A glutamate stands out on this target, the guanine nucleotide exchange factor MSS4-like protein from Sarcoptes scabiei. It sits in a loop just after a cysteine, bringing a negative charge to the edge of a patch of strands. Our binder is a nanobody. Every structure and outcome here is computed, so each verdict rests on a prediction with no assay behind it.

The target sequence: MAEPEEICEDPPLKFEVNDAGKNAINVYCKIPGCKSLVFLADCALLEQYERVLPIDKTETLVKRFWRIDNMYQFENVSFTQEADTKDGKIKYLACCDCEYGPIGFQDLDTKICYVACDRVCYADCSSR

The starting nanobody, numbered sequentially rather than by an antibody scheme: QVQLQESGGGLVQPGGSLTLSCAASGYSISRRSMGWFRQAPGKENEGVAAINRYDGSTTYADSVKGRFTISRDNAKDTVYLRMNSLKPEDTAIYYCASIIILSDNDFIFFYWGQGTQVTVSS

Predicted starting complex, target first:
Amino acid sequence: MAEPEEICEDPPLKFEVNDAGKNAINVYCKIPGCKSLVFLADCALLEQYERVLPIDKTETLVKRFWRIDNMYQFENVSFTQEADTKDGKIKYLACCDCEYGPIGFQDLDTKICYVACDRVCYADCSSR
Amino acid sequence: QVQLQESGGGLVQPGGSLTLSCAASGYSISRRSMGWFRQAPGKENEGVAAINRYDGSTTYADSVKGRFTISRDNAKDTVYLRMNSLKPEDTAIYYCASIIILSDNDFIFFYWGQGTQVTVSS
């Protein structure tokens, strides 16, 4: 009997993926009261992808990302200056309204953007 | 279009004072962490002072603690660096930047200003 997959601690993942493997609902800034829309439903593929991202004086291994190949699909995101990391040159992503971040990064070789699934909020964020 | 523009640099004698200003346009400074950075001739860029977006807390490089003060006026979208007891080693181009503060010495940058020259000469 196969062991169940590790249950995601973040319940929004149950609502996050449609039949095409894309975000099922809109994605918003995680900061309470900000309400900035990062991208609309059906824009980003869920991808298992391991990358260390900084946050709050630490570096945290992130294992799940929303992948966006076309930067024009973002509604409200800021790109930082280039940063050199051990995995290559990137720009970090942050909420353009409140500067919460980094919420993800853009790989400068491929131009593909990745948004950490646990650094954003989903359509239910106004109830927070 | 976001723009950061520094002013207030100049020539000053050792022990003197200057106040630098960084004005923001197209950008709400009240929602941003801000910092001052400097580059002396032939040296790498170094952080001088930063102010946190959430609580207004400040951090300083050890070389400027007690002499420099970062502050801001959110109504004017302006950040300041008050520099007292200036020394020749403070000679540099000073830049303001909007940032994410990760730690006292570790920042992620969004926008840089154009820079203003400060020269401390006896």
């Amino acid at each position: 009997m196969a062991e169940p997959e590790e249950i995601c601690e973040d319940p929004p993942l149950k609502f996050e993926v449609n039949d095409a493997g894309k975000n099922a609902i809109n994605v918003y800034c995680k900061i309470p009261g900000c309400k900035s829309l990062v991208f609309l439903a059906d824009c980003a593929l869920l991808e298992q992808y391991e990358r260390v991202l900084p946050i709050d004086k630490t570096e945290t291994l992130v294992k799940r990302f929303w992948r966006i190949d076309n930067m024009y699909q973002f509604e409200n995101v800021s790109f930082t200056q280039e940063a050199d990391t051990k995995d290559g040159k990137i720009k970090y992503l942050a909420c353009c309204d409140c500067e919460y971040g980094p919420i993800g990064f853009q790989d400068l070789d491929t131009k593909i953007c990745y948004v950490a699934c646990d650094r954003v909020c989903y359509a239910d964020c106004s109830s927070r | 279009q976001v723009q950061l523009q520094e002013s207030g640099g100049g020539l000053v004698q050792p022990g003197g004072s200057l106040t630098l200003s960084c004005a923001a346009s197209g950008y709400s400074i009240s929602r941003r962490s801000m910092g001052w950075f400097r580059q002396a001739p032939g040296k790498e860029n170094e952080g001088v002072a930063a102010i946190n977006r959430y609580d207004g807390s400040t951090t300083y490089a050890d070389s400027v603690k007690g002499r420099f003060t970062i502050s801001r006026d959110n109504a004017k979208d302006t950040v300041y660096l008050r520099m007292n007891s200036l020394k020749p080693e403070d000679t540099a181009i000073y830049y303001c930047a909007s940032i994410i503060i990760l730690s006292d010495n570790d920042f992620i940058f969004f926008y840089w200003g154009q820079g203003t020259q400060v020269t401390v000469s006896s």

That glutamate is target E99, and the binder's CDR1 meets it with a hydrogen bond from Y27 and a salt bridge from R32. In CDR2, R53 hydrogen-bonds to the backbone of target C98. CDR3 lays mostly hydrophobic side chains across the site and pairs its backbone with target K57 and Q81. Each variant mutates the best design so far, which we call the incumbent.

## Variant 1: N52D

With N52D, in CDR2, the nanobody comes out ahead in the prediction. The mutation swaps an amide for a carboxylate of similar size, and neither holds a steady contact with the target. Elsewhere, binder Y27 now packs against target E99 and binder I101 against target K57, while binder R53 stops packing against target C98. No direct contact from position 52 explains the gain. This variant becomes the incumbent.

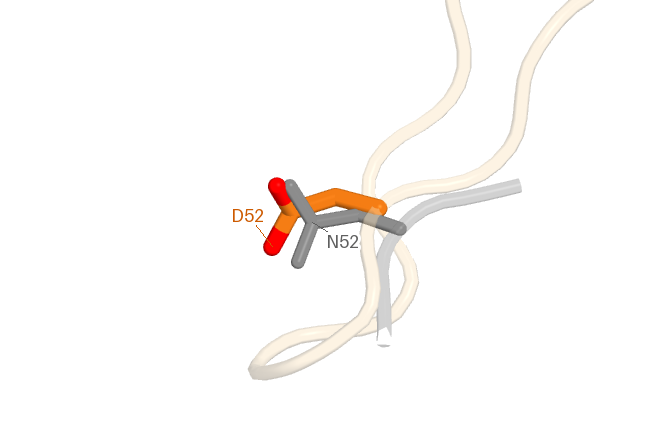
N52D, with no target residue near enough to draw; in the close-ups, old side chains are gray, new ones orange and target residues blue. Here and below, any dashes link polar atoms that lie close in one sampled model; the text counts only contacts that most of the models share.

## Variant 2: I100L/F109P

The CDR3 pair I100L/F109P is expected to enhance affinity. The isoleucine lies against target G101 and P102; leucine, branching farther from the backbone, keeps both and also reaches T80 and Y92. Proline preserves the phenylalanine's packing and backbone hydrogen bond with target Q81. Binder D104 gains a salt bridge to target K57, while binder Y27 lets go of target E99.

Better filling of the surface and a stiffer loop are both plausible reasons, and we cannot divide the credit. Both mutations go forward.

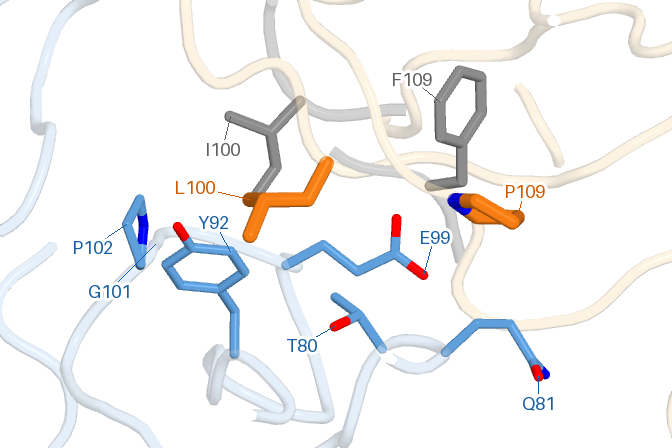
I100L/F109P among target T80, Q81, Y92, E99, G101 and P102.

## Variant 3: I108V

I108V leaves the prediction about level. In CDR3, the isoleucine rests on target T80, Q81 and A83, whereas valine, one carbon shorter, touches only T80. Those outer contacts seem to add little. The incumbent keeps its isoleucine.

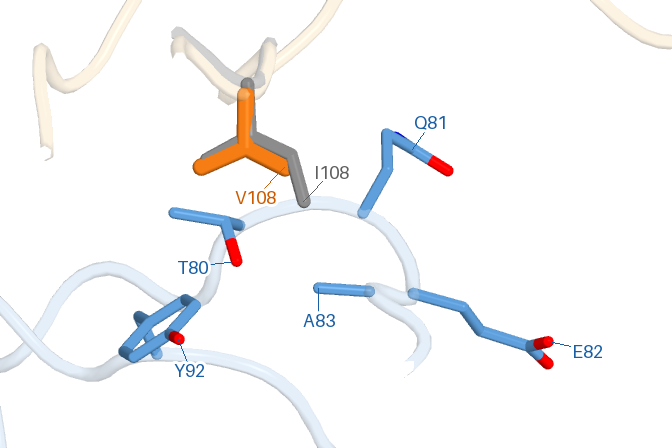
I108V beside target T80, Q81, E82, A83 and Y92.

## Variant 4: L100W/L102M

By the model, L100W/L102M is far less likely to bind. In the incumbent, L100 covers target T80, Y92, G101 and P102, and L102 covers target P54, Y92 and P102. The variant finds no reliable placement, so we have no new contacts to read. A bulky indole or a flexible methionine could each upset this shared hydrophobic patch. Both are dropped.

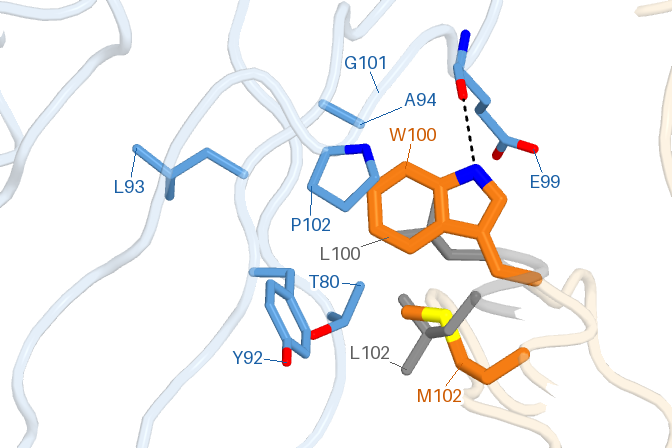
L100W/L102M with target T80, Y92, L93, A94, E99, G101 and P102.

## Variant 5: P109V/F110Y

P109V/F110Y falls far behind in the prediction. The incumbent's P109 holds target Q81, while F110 lies across target S78, F79, T80, A94 and E99. Again, the model cannot settle on a bound arrangement. Valine removes the proline's backbone restraint, and tyrosine adds a hydroxyl that needs room and a partner. Either could be responsible, and neither is kept.

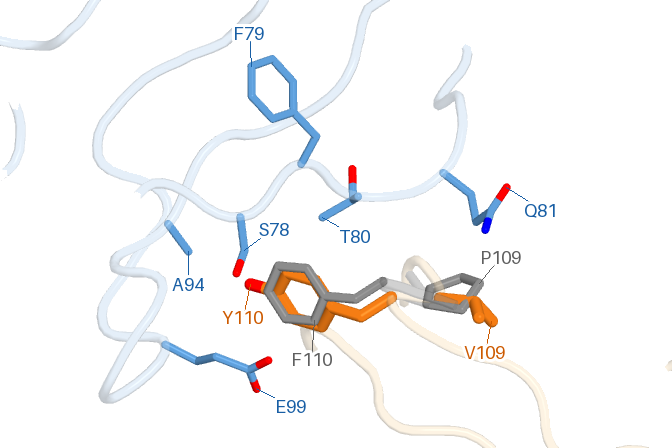
P109V/F110Y with target S78, F79, T80, Q81, A94 and E99.

## Variant 6: S57T/F110W

We expect S57T/F110W to reduce affinity sharply. At binder position 57, in CDR2, both serine and threonine only graze the target's own K57. Tryptophan at 110 keeps the phenylalanine's packing against target S78, F79, T80 and A94 and its backbone bond to Q81, but loses E99. So small a change in contacts hardly explains so large a drop. The bigger ring may fit poorly, although the pair leaves that unproven. The incumbent stands.

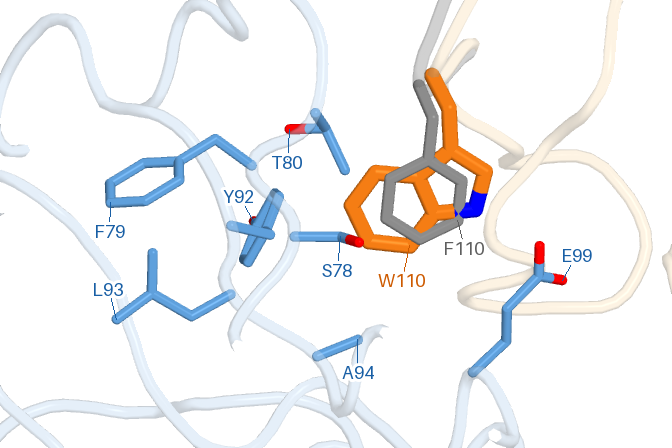
F110W against target S78, F79, T80, Y92, L93, A94 and E99.

## Variant 7: L100Q

L100Q makes binding less likely, by the model. Glutamine stays against target G101 and P102 and adds a hydrogen bond to the G101 backbone, but gives up the leucine's packing against T80 and Y92. Binder S98 also gains a hydrogen bond to target E99. Two new hydrogen bonds apparently fail to repay the lost nonpolar contact, perhaps because polar groups must shed water to form them. Leucine stays.

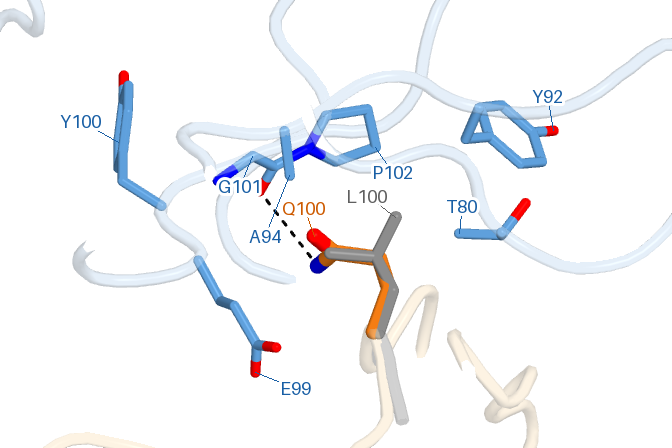
L100Q among target T80, Y92, A94, E99, Y100, G101 and P102.

## Variant 8: S57K

With S57K, predicted affinity is essentially unchanged. The binder's serine just brushes target K57, and its replacement has no lasting contact. A flexible lysine at the rim can probably turn toward solvent and avoid the like charge. We keep the serine.

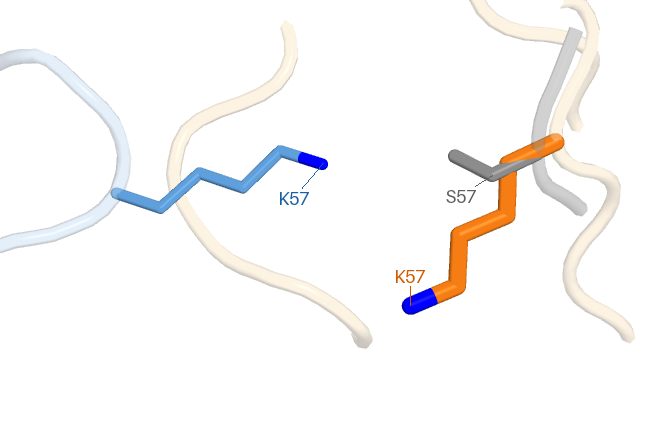
Binder mutation S57K near the target's K57.

## Variant 9: F110I

F110I is more likely to bind, by the model. Yet the residue itself touches less: phenylalanine spans target S78, F79, T80, A94 and E99 and makes a backbone bond to Q81, while isoleucine packs only against E99.

The rest of the binder adjusts. L100 trades target Y92 for A94, S98 hydrogen-bonds to target E99, and Y54 settles against target D56, although D104 loses its salt bridge to target K57. We can infer that a smaller side chain at 110 lets the loops seat better. This is the new incumbent.

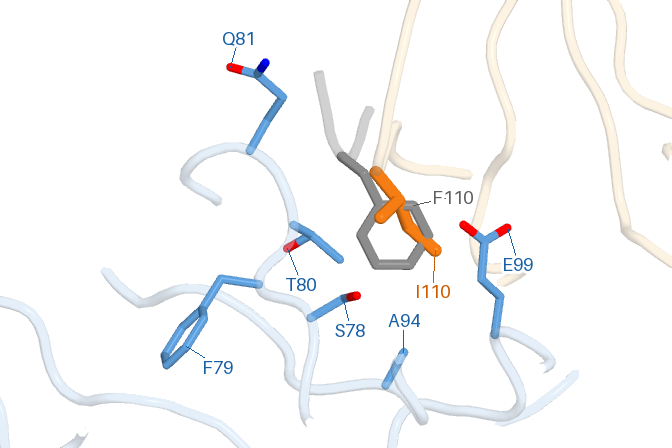
F110I with target S78, F79, T80, Q81, A94 and E99.

## Variant 10: L102M

L102M on its own comes out far behind in the prediction. Leucine packs against target P54, Y92 and P102 and pairs its backbone with target K57; methionine holds no stable contact. Binder I101 takes over the three packing partners but loses its own hold on target D56 and K57, and binder S103 leaves target E59.

The loop seems to slip by one residue. Methionine is hydrophobic too, so the leucine's branched shape is probably what holds the register. This mutation alone could account for the failure of L100W/L102M, and it is discarded.

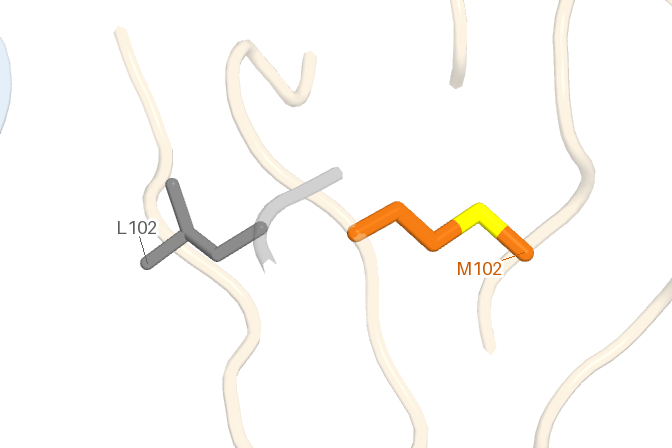
L102M, with the old binder laid onto the new pose and no target residue close enough to draw.

## Variant 11: R31K

The model rates R31K about as likely to bind as the incumbent. This CDR1 arginine has no steady partner, and lysine makes only glancing contact with target C98. Exchanging one positive side chain for another at the periphery seems to matter little. Arginine remains.

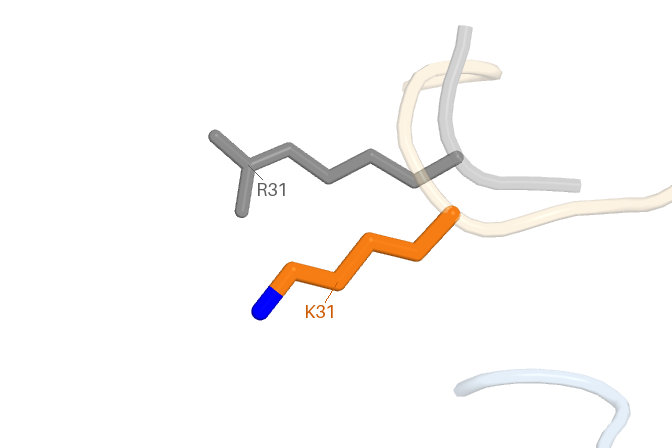
R31K, with no target residue within drawing range.

## Variant 12: L102E/I108R

A steep loss of affinity is predicted for L102E/I108R. In the incumbent, L102 rests on target P54, Y92 and P102, and I108 on target T80, Q81, A83 and Y92. With both replaced, no dependable pose emerges. Burying charges against these largely nonpolar surfaces is probably costly, though this pair cannot tell us each mutation's share. Neither goes forward.

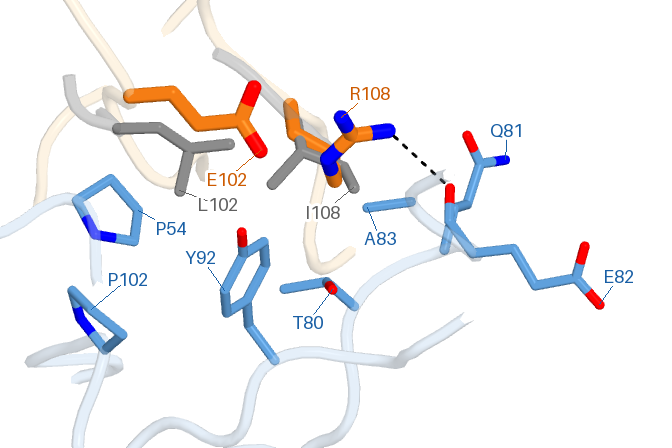
L102E/I108R with target P54, T80, Q81, E82, A83, Y92 and P102.

## Variant 13: Y54R/I110F

Y54R/I110F trails the incumbent in the prediction. In CDR2, arginine turns the tyrosine's packing against target D56 into a salt bridge. Phenylalanine at 110 recovers its broad footprint on target S78, F79, T80 and A94. However, binder S98 loses target E99, binder L100 moves from target A94 back to Y92, and binder I101 loses its backbone bond to target D56.

Much of this reverses what F110I brought, which casts suspicion on the ring, but the arginine's own effect remains unknown. Both are set aside.

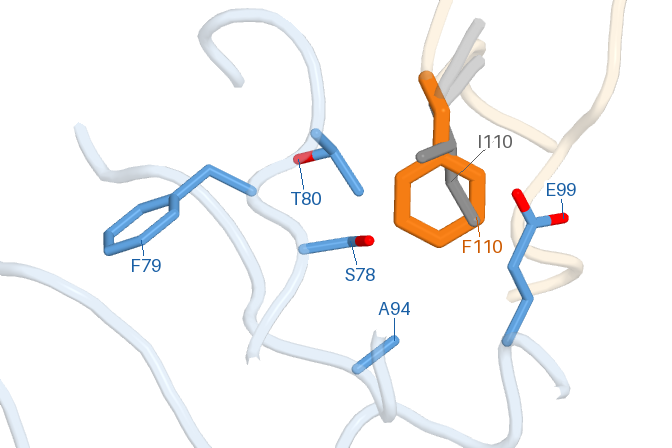
I110F beside target S78, F79, T80, A94 and E99.

## Variant 14: R32F

R32F is expected to reduce affinity. The CDR1 arginine makes a salt bridge with target E99 and a hydrogen bond to the backbone of target D97. Phenylalanine can lean on E99 but supplies neither interaction. Farther away, binder Y54 and S103 lose their packing against target D56 and E59, respectively. This acidic loop appears to want a positive hydrogen-bond donor, and R32 stays.

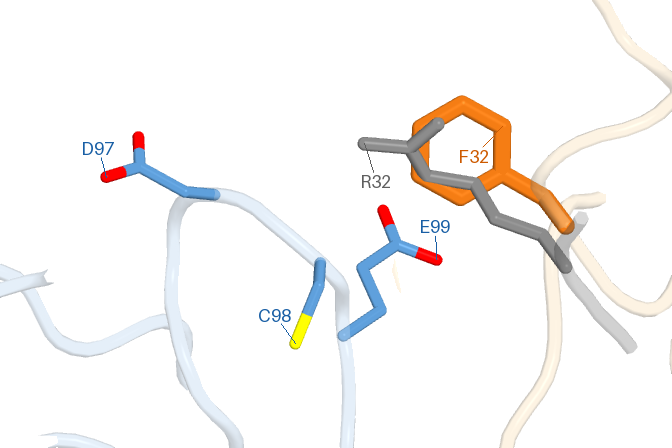
R32F facing target D97, C98 and E99.

## Variant 15: S98T/P109A

For S98T/P109A, the prediction is roughly a draw. At the base of CDR3, threonine keeps the serine's hydrogen bond to target E99 and adds some packing there. Alanine keeps the backbone bond to target Q81 but loses the proline's packing. The effects may both be small, or they may cancel; either way, the backbone pairing does not require proline. The incumbent is unchanged.

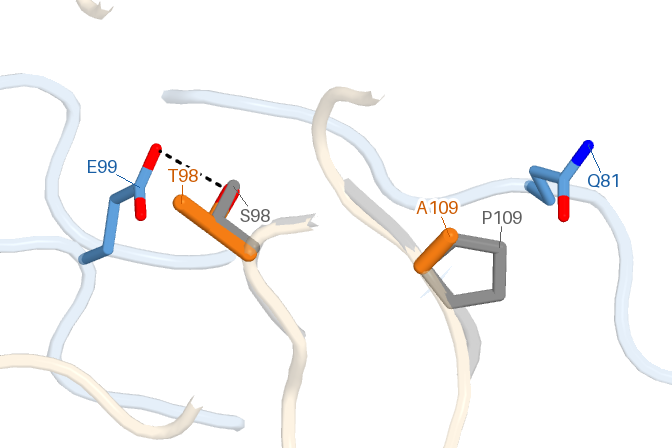
S98T/P109A next to target Q81 and E99.

## Variant 16: R53S

R53S leaves the nanobody less likely to bind, by the model. The CDR2 arginine reaches the backbone of target C98, whereas the short serine finds no regular partner. Binder Y54 also leaves target D56, and binder I101 and L102 lose their backbone bonds to target D56 and K57. The long side chain may therefore steady the pose well beyond its own hydrogen bond. We retain it.

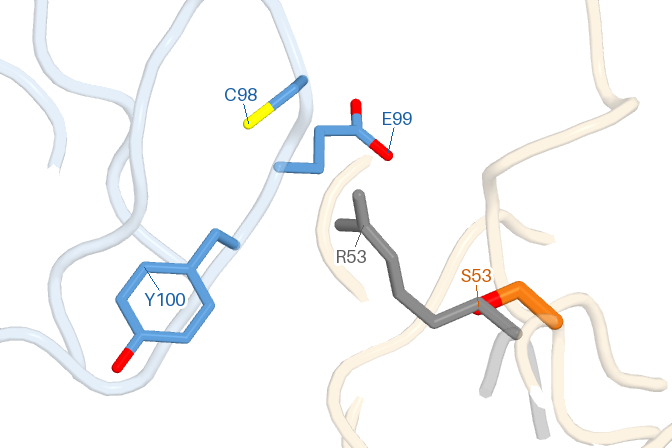
R53S near target C98, E99 and Y100.

## Variant 17: I108R

Taken alone, I108R is expected to reduce affinity greatly. Arginine still touches target T80 and A83 but loses the isoleucine's contacts with Q81 and Y92. Binder Y54 leaves target D56, and the CDR3 backbone bonds to target D56 and K57 disappear. Since valine is tolerated here despite touching less, the likelier problem is arginine's charge or length. Isoleucine stays.

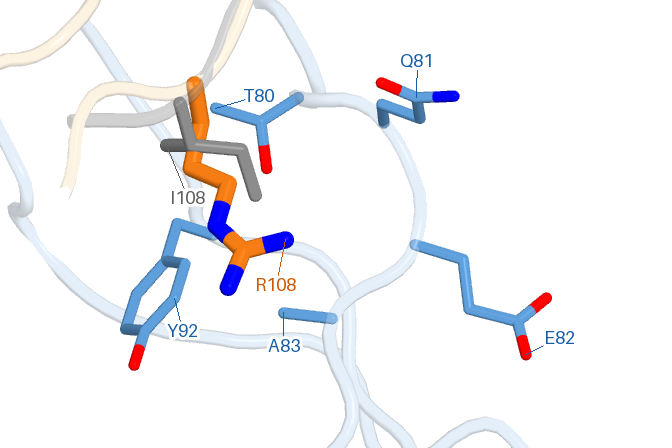
I108R among target T80, Q81, E82, A83 and Y92.

## Variant 18: I110L

I110L comes out about even in the prediction. Leucine keeps the isoleucine's contact with target E99 and adds S78, T80 and A94, while binder R53 gains a hydrogen bond to the target E99 backbone. The wider footprint brings no clear benefit, suggesting that a medium aliphatic side chain matters more here than how much it touches. The incumbent holds.

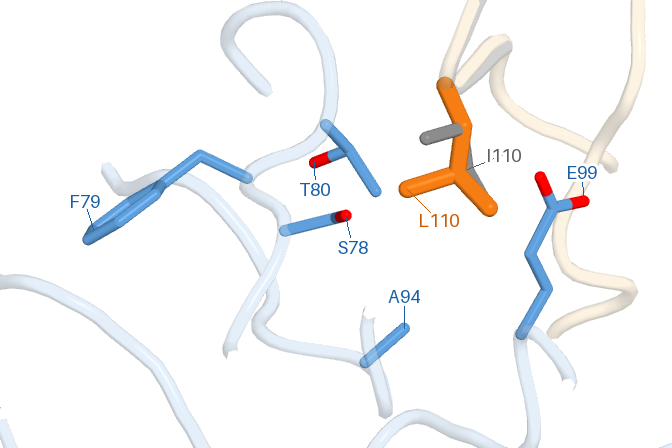
I110L with target S78, F79, T80, A94 and E99.

## What this target wants

The best design overall is variant 9, carrying N52D/I100L/F109P/F110I. It comes out far ahead of the start in the prediction, with moderate confidence in the modelled interface.

Its sequence: QVQLQESGGGLVQPGGSLTLSCAASGYSISRRSMGWFRQAPGKENEGVAAIDRYDGSTTYADSVKGRFTISRDNAKDTVYLRMNSLKPEDTAIYYCASILILSDNDFIPIYWGQGTQVTVSS

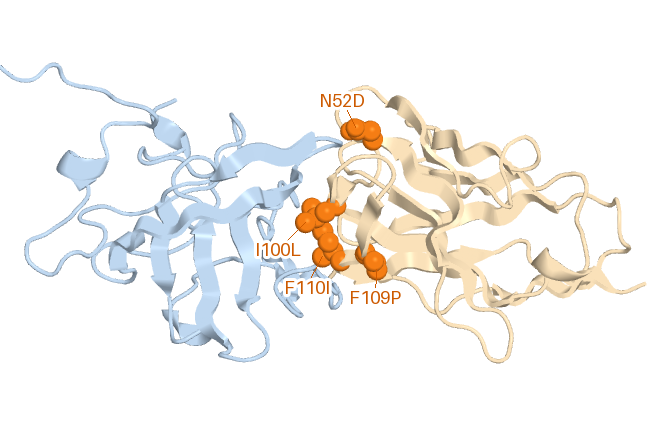
The whole final complex, with the target pale blue, the binder pale orange and side chains that differ from the start as orange spheres.

The predictions favor branched aliphatic side chains in CDR3. Binder L100 covers target T80, A94, G101 and P102, and L102 fits against target P54, Y92 and P102. Position 108 accepts isoleucine or valine, and 110 does best with isoleucine or leucine. Backbone hydrogen bonds frame this core, from binder I101 and L102 to target D56 and K57, and from binder 109, as proline or alanine, to target Q81.

Around the core, the predictions favor polar partners. Binder R32 and R53 hold the target loop from D97 to E99, and a small hydroxyl side chain at binder 98 meets target E99. They also favor aspartate at binder 52, which in the final model joins binder D55 in salt bridges to target K57, despite lying near the like-charged target D56. Binder positions 31 and 57 tolerate lysine.

The model argues against glutamine at 100, methionine at 102, arginine at 108, an aromatic ring at 110, and giving up either R32 or R53. A new hydrogen bond or a wider footprint is no guarantee of predicted affinity when the rest of the interface has to shift to make room.